Side-chain swaps in a minibinder against ribosome-binding factor A

The target was ribosome-binding factor A from a Bacillota bacterium: MKQRALRISTVIKNVVSNLIQNEIRDPRIGFVSVSDVEVSGDLRLAKIYISPMGTDEEKQASMAGLESAKGMIRTAIGQAVKLKYTPEIQLIQDDSIARGSELLDLINKVTAPKEQEEEKE

The starting binder was a 66-residue miniprotein: MSILEEILEIAKDNENFFYSAVSYLARRIPIERVEELEELVRKYGKYFGEEVLENVEKILEEVKSR

This is the structural model for those sequences.
Amino acid sequence: MKQRALRISTVIKNVVSNLIQNEIRDPRIGFVSVSDVEVSGDLRLAKIYISPMGTDEEKQASMAGLESAKGMIRTAIGQAVKLKYTPEIQLIQDDSIARGSELLDLINKVTAPKEQEEEKE
Amino acid sequence: MSILEEILEIAKDNENFFYSAVSYLARRIPIERVEELEELVRKYGKYFGEEVLENVEKILEEVKSR
């Protein structure tokens, strides 16, 4: 049971991570990472922990974009895990990020024009 | 150490961040820096399994073909 749930959660994490980065084309979704996936003991629920980064507004936009893509996410999971019942999914915002702010600051420096950082108001 | 290398140095401790950071950067940095990113992926990707490297290389190949 624990080995099976662990294997399933790993597959789901990889599928969802790939989908977010390569398939979902919602401009609300900024820099996010899938931190973890927990599958319930009966394999009926998958909790997908999402670590969005940015301002509070950018984080909320990322979560809203992912919520609107929930059907797409569930379909991809069902195709990958081949269970009798595709788990329901729950997207959970995870703000406990080790070094996430440091990483985001560096990413912003290398990807964003200076104008964006110089003028905020 | 370049800003790209600093990013991957931090991200090397968490393969989820490594994948996400490389995917995000590859689509948003100037094309001439994609080669730099690719070399850094090879340098820091040695700490991860081949599956992570294959996924990241697919992303880099896709970006370079655009």

All structures and binding changes described here were computed, not measured.

The first mutant swapped the binder's Ile3 to Thr, in helix 1, with a neutral influence on predicted binding. Neither version had a dependable pose on the target, so no contacts could be compared. The starting design remained the parent, the best design so far and the base for the next mutant.

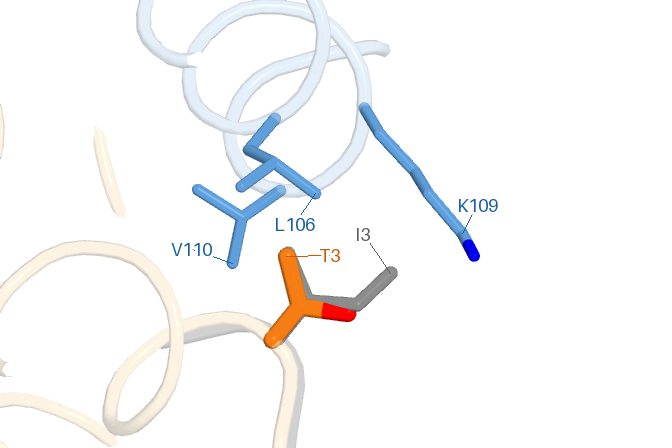
Ile3 to Thr near target Leu106, Lys109 and Val110, with the old side chain gray, the new one orange and target residues blue. Throughout, dashed lines are the polar contacts of just the one model drawn; the text follows the consensus of the predictions, so the two can differ.

With Ile10 to His, also in helix 1, predicted binding was unaffected. A polar ring replaced a hydrocarbon side chain, but the binder's placement stayed uncertain and the parent was kept.

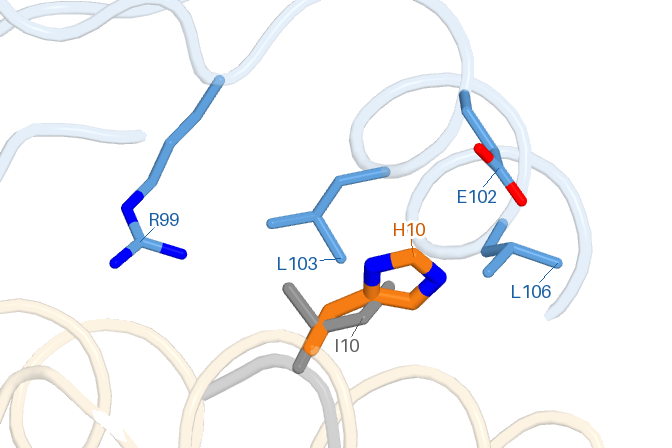
Ile10 to His, with target Arg99, Glu102, Leu103 and Leu106.

With Arg66 to Lys in place, the binder was expected to bind about the same. This swap preserved the positive charge at the chain's end, brought no settled pose and was dropped.

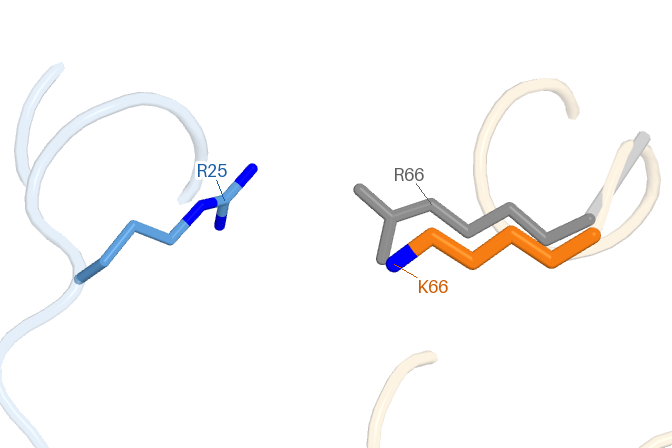
Arg66 to Lys, with target Arg25.

For the mutant combining Ile7 to Leu in helix 1 with Ser20 to Glu in helix 2, modelled binding persisted essentially unchanged. Reshaping one hydrophobic side chain and adding a negative charge left the pose unresolved, and the parent stayed.

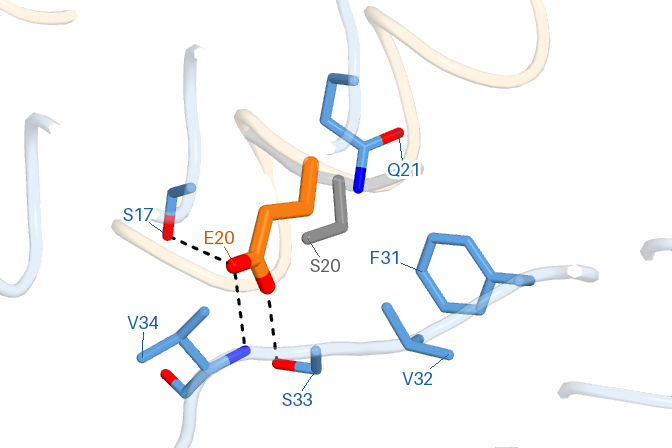
Ser20 to Glu, with target Ser17, Gln21, Phe31, Val32, Ser33 and Val34.

Taken together, Ser20 to Asn and Arg27 to Lys, both in helix 2, appeared to disfavor predicted binding. Without a reliable pose before or after, contacts could not explain the decline. Neither swap was kept.

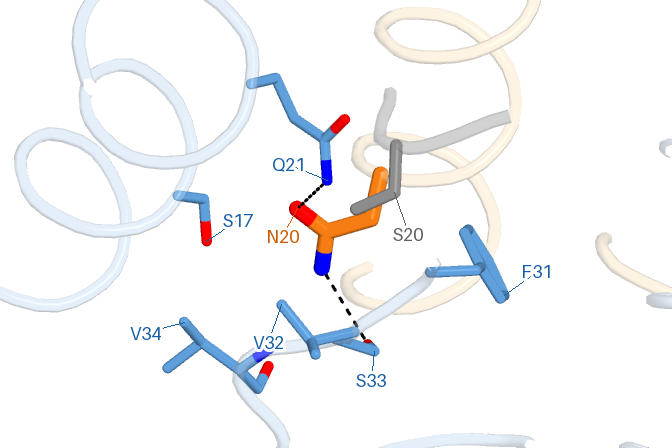
Ser20 to Asn, with target Ser17, Gln21, Phe31, Val32, Ser33 and Val34.

Asn16 to Tyr, Ala21 to Ser and Tyr24 to Ile in helix 2, joined by Arg66 to Tyr, disfavored binding in the prediction. The mutant rearranged the polar and aromatic groups along that helix, but it had no trustworthy pose to show which change mattered, and it was discarded.

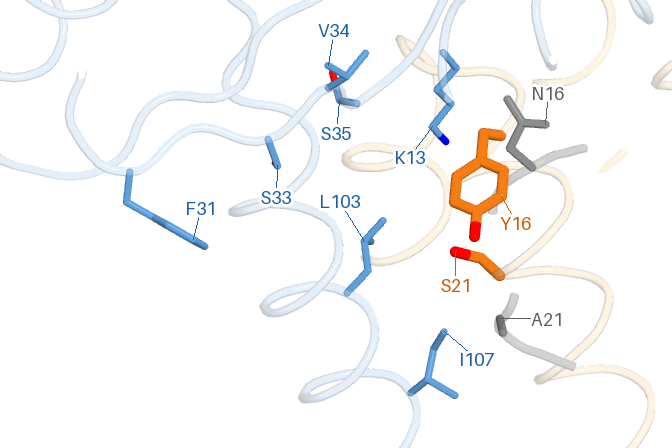
Asn16 to Tyr and Ala21 to Ser, with target Lys13, Phe31, Ser33, Val34, Ser35, Leu103 and Ile107.

With Leu25 to Met in helix 2 and Arg33 to Asp in helix 3, computed binding hardly moved. A more flexible hydrophobic chain and a charge reversal still gave no clear docking arrangement, so the parent stood.

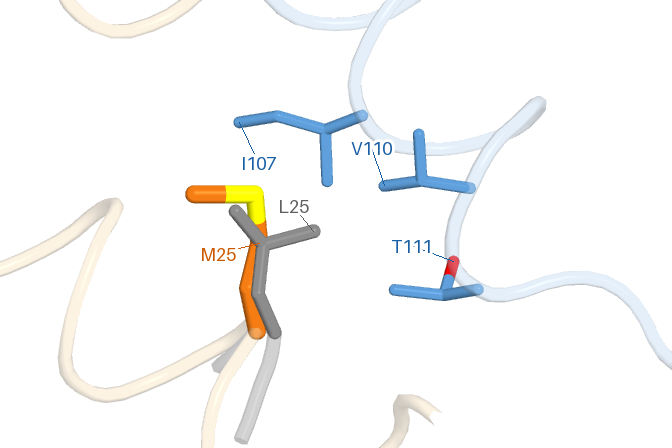
Leu25 to Met, with target Ile107, Val110 and Thr111.

Carrying Leu4 to Ser and Glu6 to Ile, the binder was expected to bind worse. The pair removed a hydrophobic side chain from one spot on helix 1 and added one at another. The pose was too uncertain to reveal a cause, and both swaps were dropped.

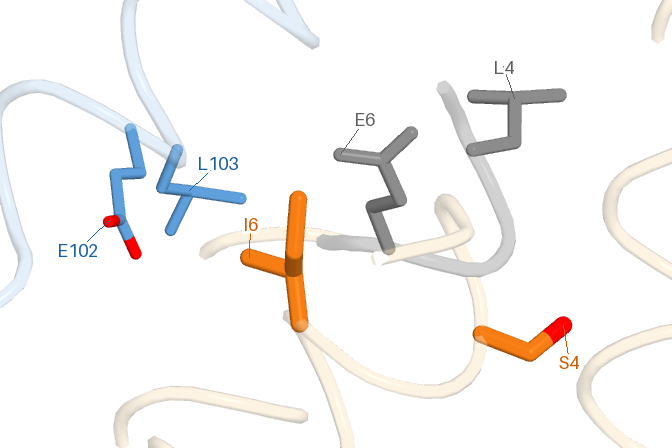
Glu6 to Ile and Leu4 to Ser, with target Glu102 and Leu103, the old binder laid onto the new pose.

For the Ile59 to Gln mutant, in helix 4, predicted binding stayed about level. Gln59 did rest against the target's Asn22, a reasonable partner for an amide, whereas the parent had no definite placement. That contact brought no clear overall gain, and the swap was not retained.

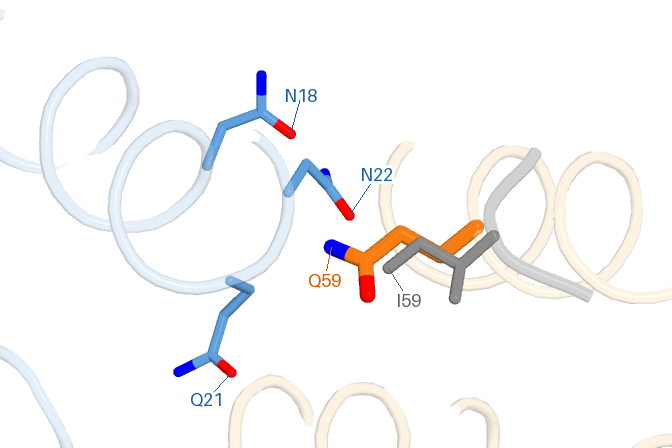
Ile59 to Gln, with target Asn18, Gln21 and Asn22.

As a group, Ile3 to Thr, Leu25 to Val, Arg27 to Lys and Asn55 to Arg favored predicted binding. The binder now adopted a defined pose. Thr3 lay against the target's Leu106, Lys109 and Val110, and Val25 against Ile107 and Val110, covering a largely hydrophobic helix face. On a more polar target helix, Lys27 hydrogen-bonded to Asn22 and the backbone of Gln21, while Arg55, from helix 4, hydrogen-bonded to Asn14.

Short branched side chains plausibly suited the first surface and long hydrogen-bond donors the second. No single swap could claim the gain, however: Thr3 alone had been neutral, and Lys27 had appeared in a mutant that fared worse. All four passed into the new parent.

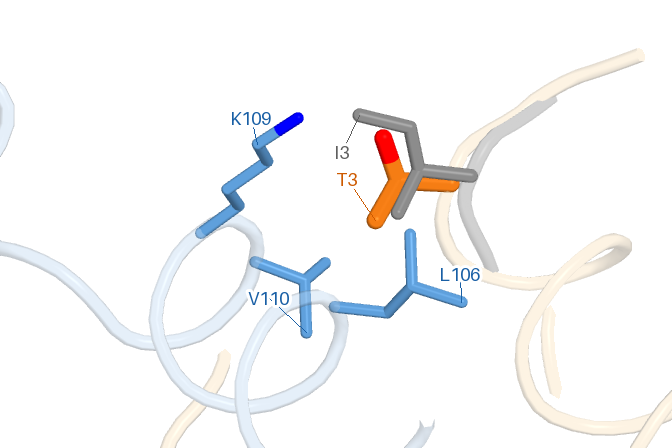
Ile3 to Thr, with target Leu106, Lys109 and Val110.

Leu4 to Val, Ile10 to Tyr, Ser23 to His and Glu51 to Thr strongly disfavored modelled binding, and the defined pose was lost. In the parent, Leu4 had touched the target's Val110, Ile10 had nestled against Arg99, Glu102 and Leu103, Ser23 had met Gln21, and Glu51 had hydrogen-bonded to Asn14. The larger rings may have crowded the interface, or the shorter Val and Thr may have fallen out of reach. The parent was retained.

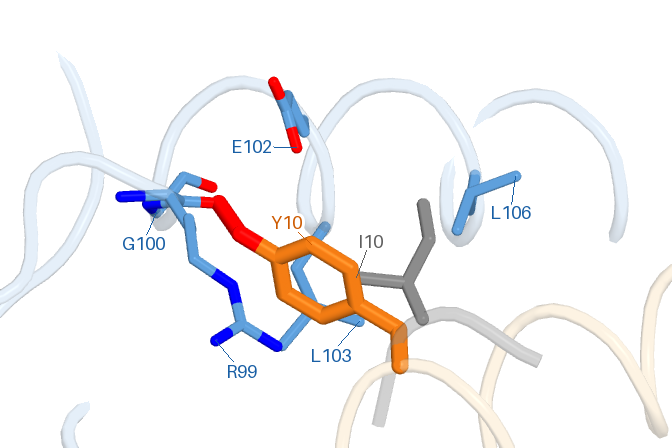
Ile10 to Tyr, with target Arg99, Gly100, Glu102, Leu103 and Leu106.

With Ala11 to Val, in helix 1, predicted binding improved. Alanine had made no consistent target contact, whereas valine reached Leu103, suggesting that its two extra methyl groups filled a hydrophobic gap. Neighboring contacts shifted too. The binder's Asn16 gained packing against the target's Lys13, its Phe17 gained Ser51 but lost Leu103, and its Ile7 lost Val110. This mutant became the parent.

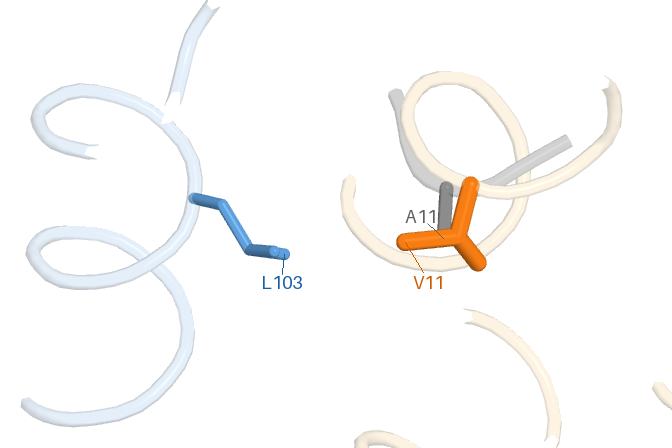
Ala11 to Val, with target Leu103.

Once Phe17 to Leu and Glu50 to Pro were in place, the binder was expected to bind far better. Phe17, in helix 2, had contacted the target's Ser33, Ser51, Met53 and Ile97. Leu17 instead sat against Phe31 and Leu103, two wholly hydrophobic side chains, which may have been a snugger fit.

Position 50, in helix 4, made no lasting target contact as either residue, although proline restricts the backbone and could have helped by shaping the binder. The contacts pointed toward Leu17, but the two swaps were never separated. Both were carried forward.

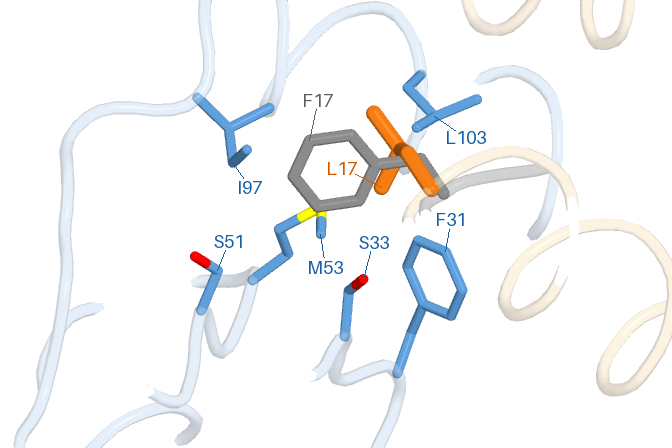
Phe17 to Leu, with target Phe31, Ser33, Ser51, Met53, Ile97 and Leu103.

For the Ile10 to Leu mutant, predicted binding was essentially unchanged. Leucine met the same target residues, Arg99, Glu102 and Leu103, so this site seemed to accept either branching pattern. Nearby, the binder's Leu17 traded Phe31 for Ile97, and its Ile7 lost Leu103. The parent kept Ile10.

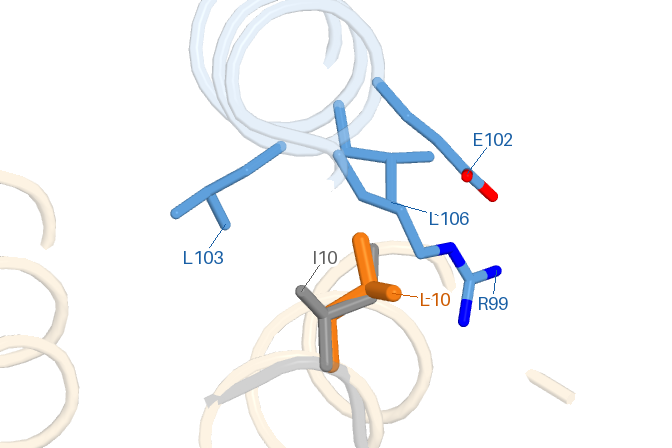
Ile10 to Leu, with target Arg99, Glu102, Leu103 and Leu106.

Taken on its own, Tyr19 to Met sharply disfavored computed binding. The tyrosine, in helix 2, had lain against the target's Ser17, while methionine only grazed Gln21. The binder's Leu17 picked up Ile97, which did not compensate. A broad, rigid ring may have covered this polar helix better than a flexible chain, or braced the binder itself, though the contact changes were small for so large a loss. Tyr19 stayed.

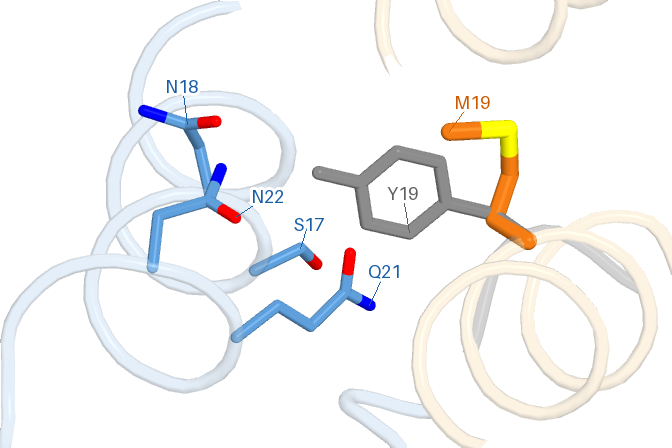
Tyr19 to Met, with target Ser17, Asn18, Gln21 and Asn22.

Met1 to Pro with Ser20 to Asp had a neutral influence on predicted binding. Position 1 had no regular target contact in either form. Ser20 had packed against the target's Phe31 and Ser33 and hydrogen-bonded to Ser33. Asp20 kept these contacts and added hydrogen bonds to Gln21 and the Val34 backbone, and the binder's Leu17 gained Ile97.

However, the binder's Asn16 lost its backbone hydrogen bond to Ser33. That loss, or the cost of stripping water from a charged group, may have offset the new bonds. The parent was unchanged.

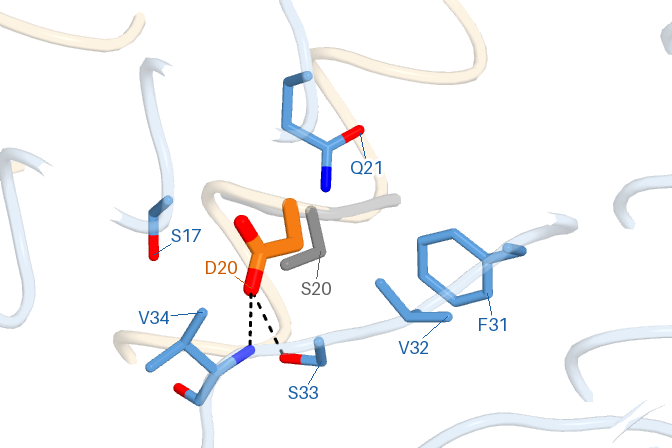
Ser20 to Asp, with target Ser17, Gln21, Phe31, Val32, Ser33 and Val34.

With Arg28 to Lys and Arg33 to Gln, modelled binding suffered. Lys28 touched the target's Thr111 just as arginine had. Position 33 remained marginal, brushing Val110 and Lys114 instead of Val110 and Gln116. Such similar contacts did not explain the decline, and both arginines were kept.

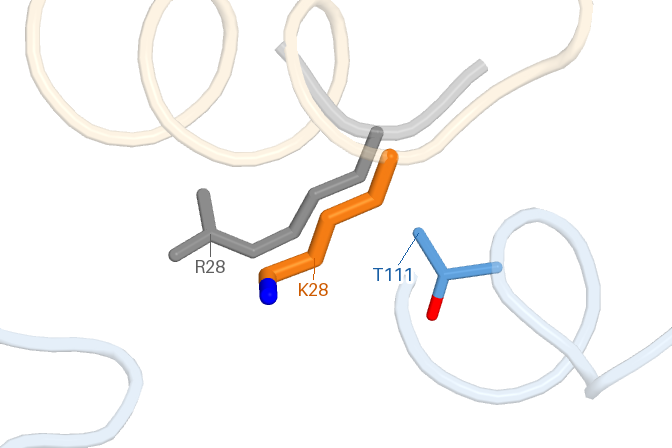
Arg28 to Lys, with target Thr111.

Bearing Leu4 to Glu, Ile7 to Met, Val11 to Ala and Ser20 to Gly, the binder was expected to bind far worse, and it no longer held a reliable pose. Leu4 had covered the target's Val110, Ile7 had spanned Leu103, Leu106 and Ile107, and Val11 had reached Leu103. The swaps placed a charge by this hydrophobic patch and reversed the earlier gain at position 11. Glycine also removed the hydroxyl at position 20, by the target's Ser33, and may have loosened helix 2. Any of these could have contributed, and the mutant was rejected.

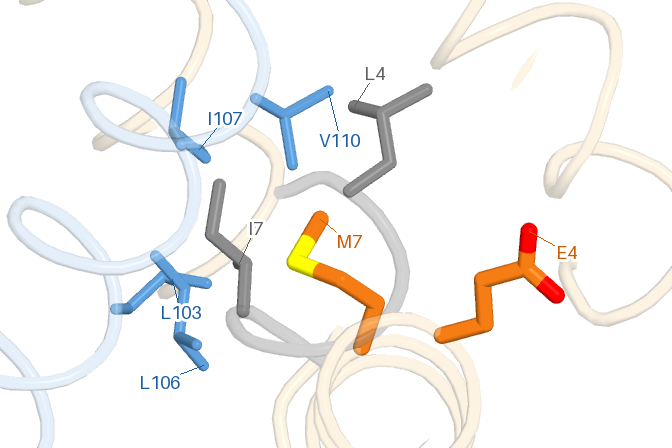
Ile7 to Met and Leu4 to Glu, with target Leu103, Leu106, Ile107 and Val110.

For the mutant with Leu4 to Ala, Ile7 to Tyr, Lys27 to Arg and Arg28 to Asn, predicted binding deteriorated severely, and the pose became uncertain. Alanine offered less surface to the target's Val110, and tyrosine may have been too bulky for the spot among Leu103, Leu106 and Ile107. The other swaps altered the parent's links from Lys27 to Gln21 and Asn22, and from Arg28 to Thr111. Their separate effects were unknown, and none was kept.

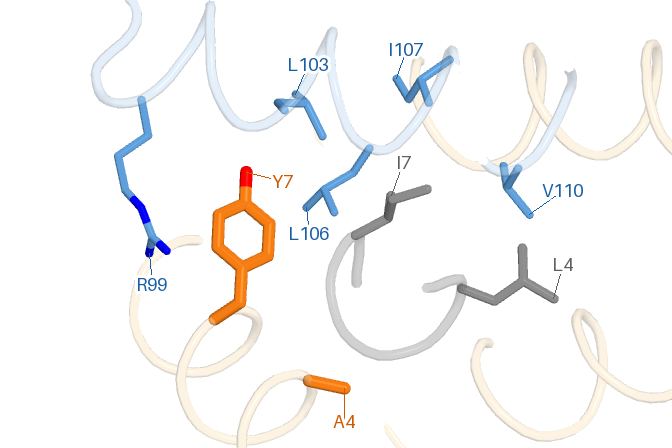
Ile7 to Tyr and Leu4 to Ala, with target Arg99, Leu103, Leu106, Ile107 and Val110, the mutant laid onto the earlier design's pose.

The best design overall was therefore the parent carrying Thr3, Val11, Leu17, Val25, Lys27, Pro50 and Arg55. It had a confidently modelled interface and was predicted to bind far better than the start.

Its sequence was: MSTLEEILEIVKDNENLFYSAVSYVAKRIPIERVEELEELVRKYGKYFGPEVLERVEKILEEVKSR

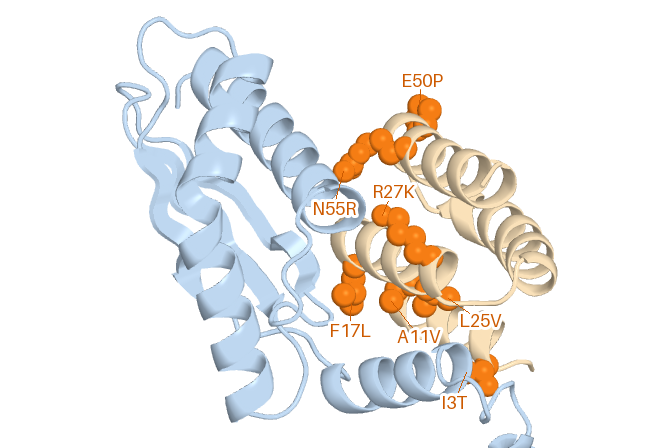
The whole final complex, with the target pale blue, the binder pale orange and side chains that differ from the start shown as orange spheres.

The predictions favored a binder that covered the target's hydrophobic patch of Leu103, Leu106, Ile107, Val110 and neighboring Phe31, mostly with small to medium aliphatic side chains. Helix 1 supplied Thr3, Leu4, Ile7, Ile10 and Val11, while helix 2 added Leu17, Ala21, Val25 and the ring of Tyr24. Valine was preferred to alanine at position 11, isoleucine and leucine served equally at 10, and leucine at 17 accompanied the largest gain.

On the target's polar helix and adjoining strand, the predictions favored hydrogen-bonding partners: the binder's Asn16 for Lys13, Ser33 and Ser35, its Ser20 for Ser33, its Lys27 for Gln21 and Asn22, and its Arg55 for Asn14. Extra hydrogen bonds from position 20 brought no evident advantage. Tyrosine at 19, against the target's Ser17, was strongly preferred to methionine.

The predictions also argued against shrinking or charging Leu4, putting tyrosine at 7 or 10, putting glycine at 20, and replacing Arg28 and Arg33 together. These warnings came from combined swaps, so they were less certain for any one position than the single-swap evidence for keeping Val11 and Tyr19.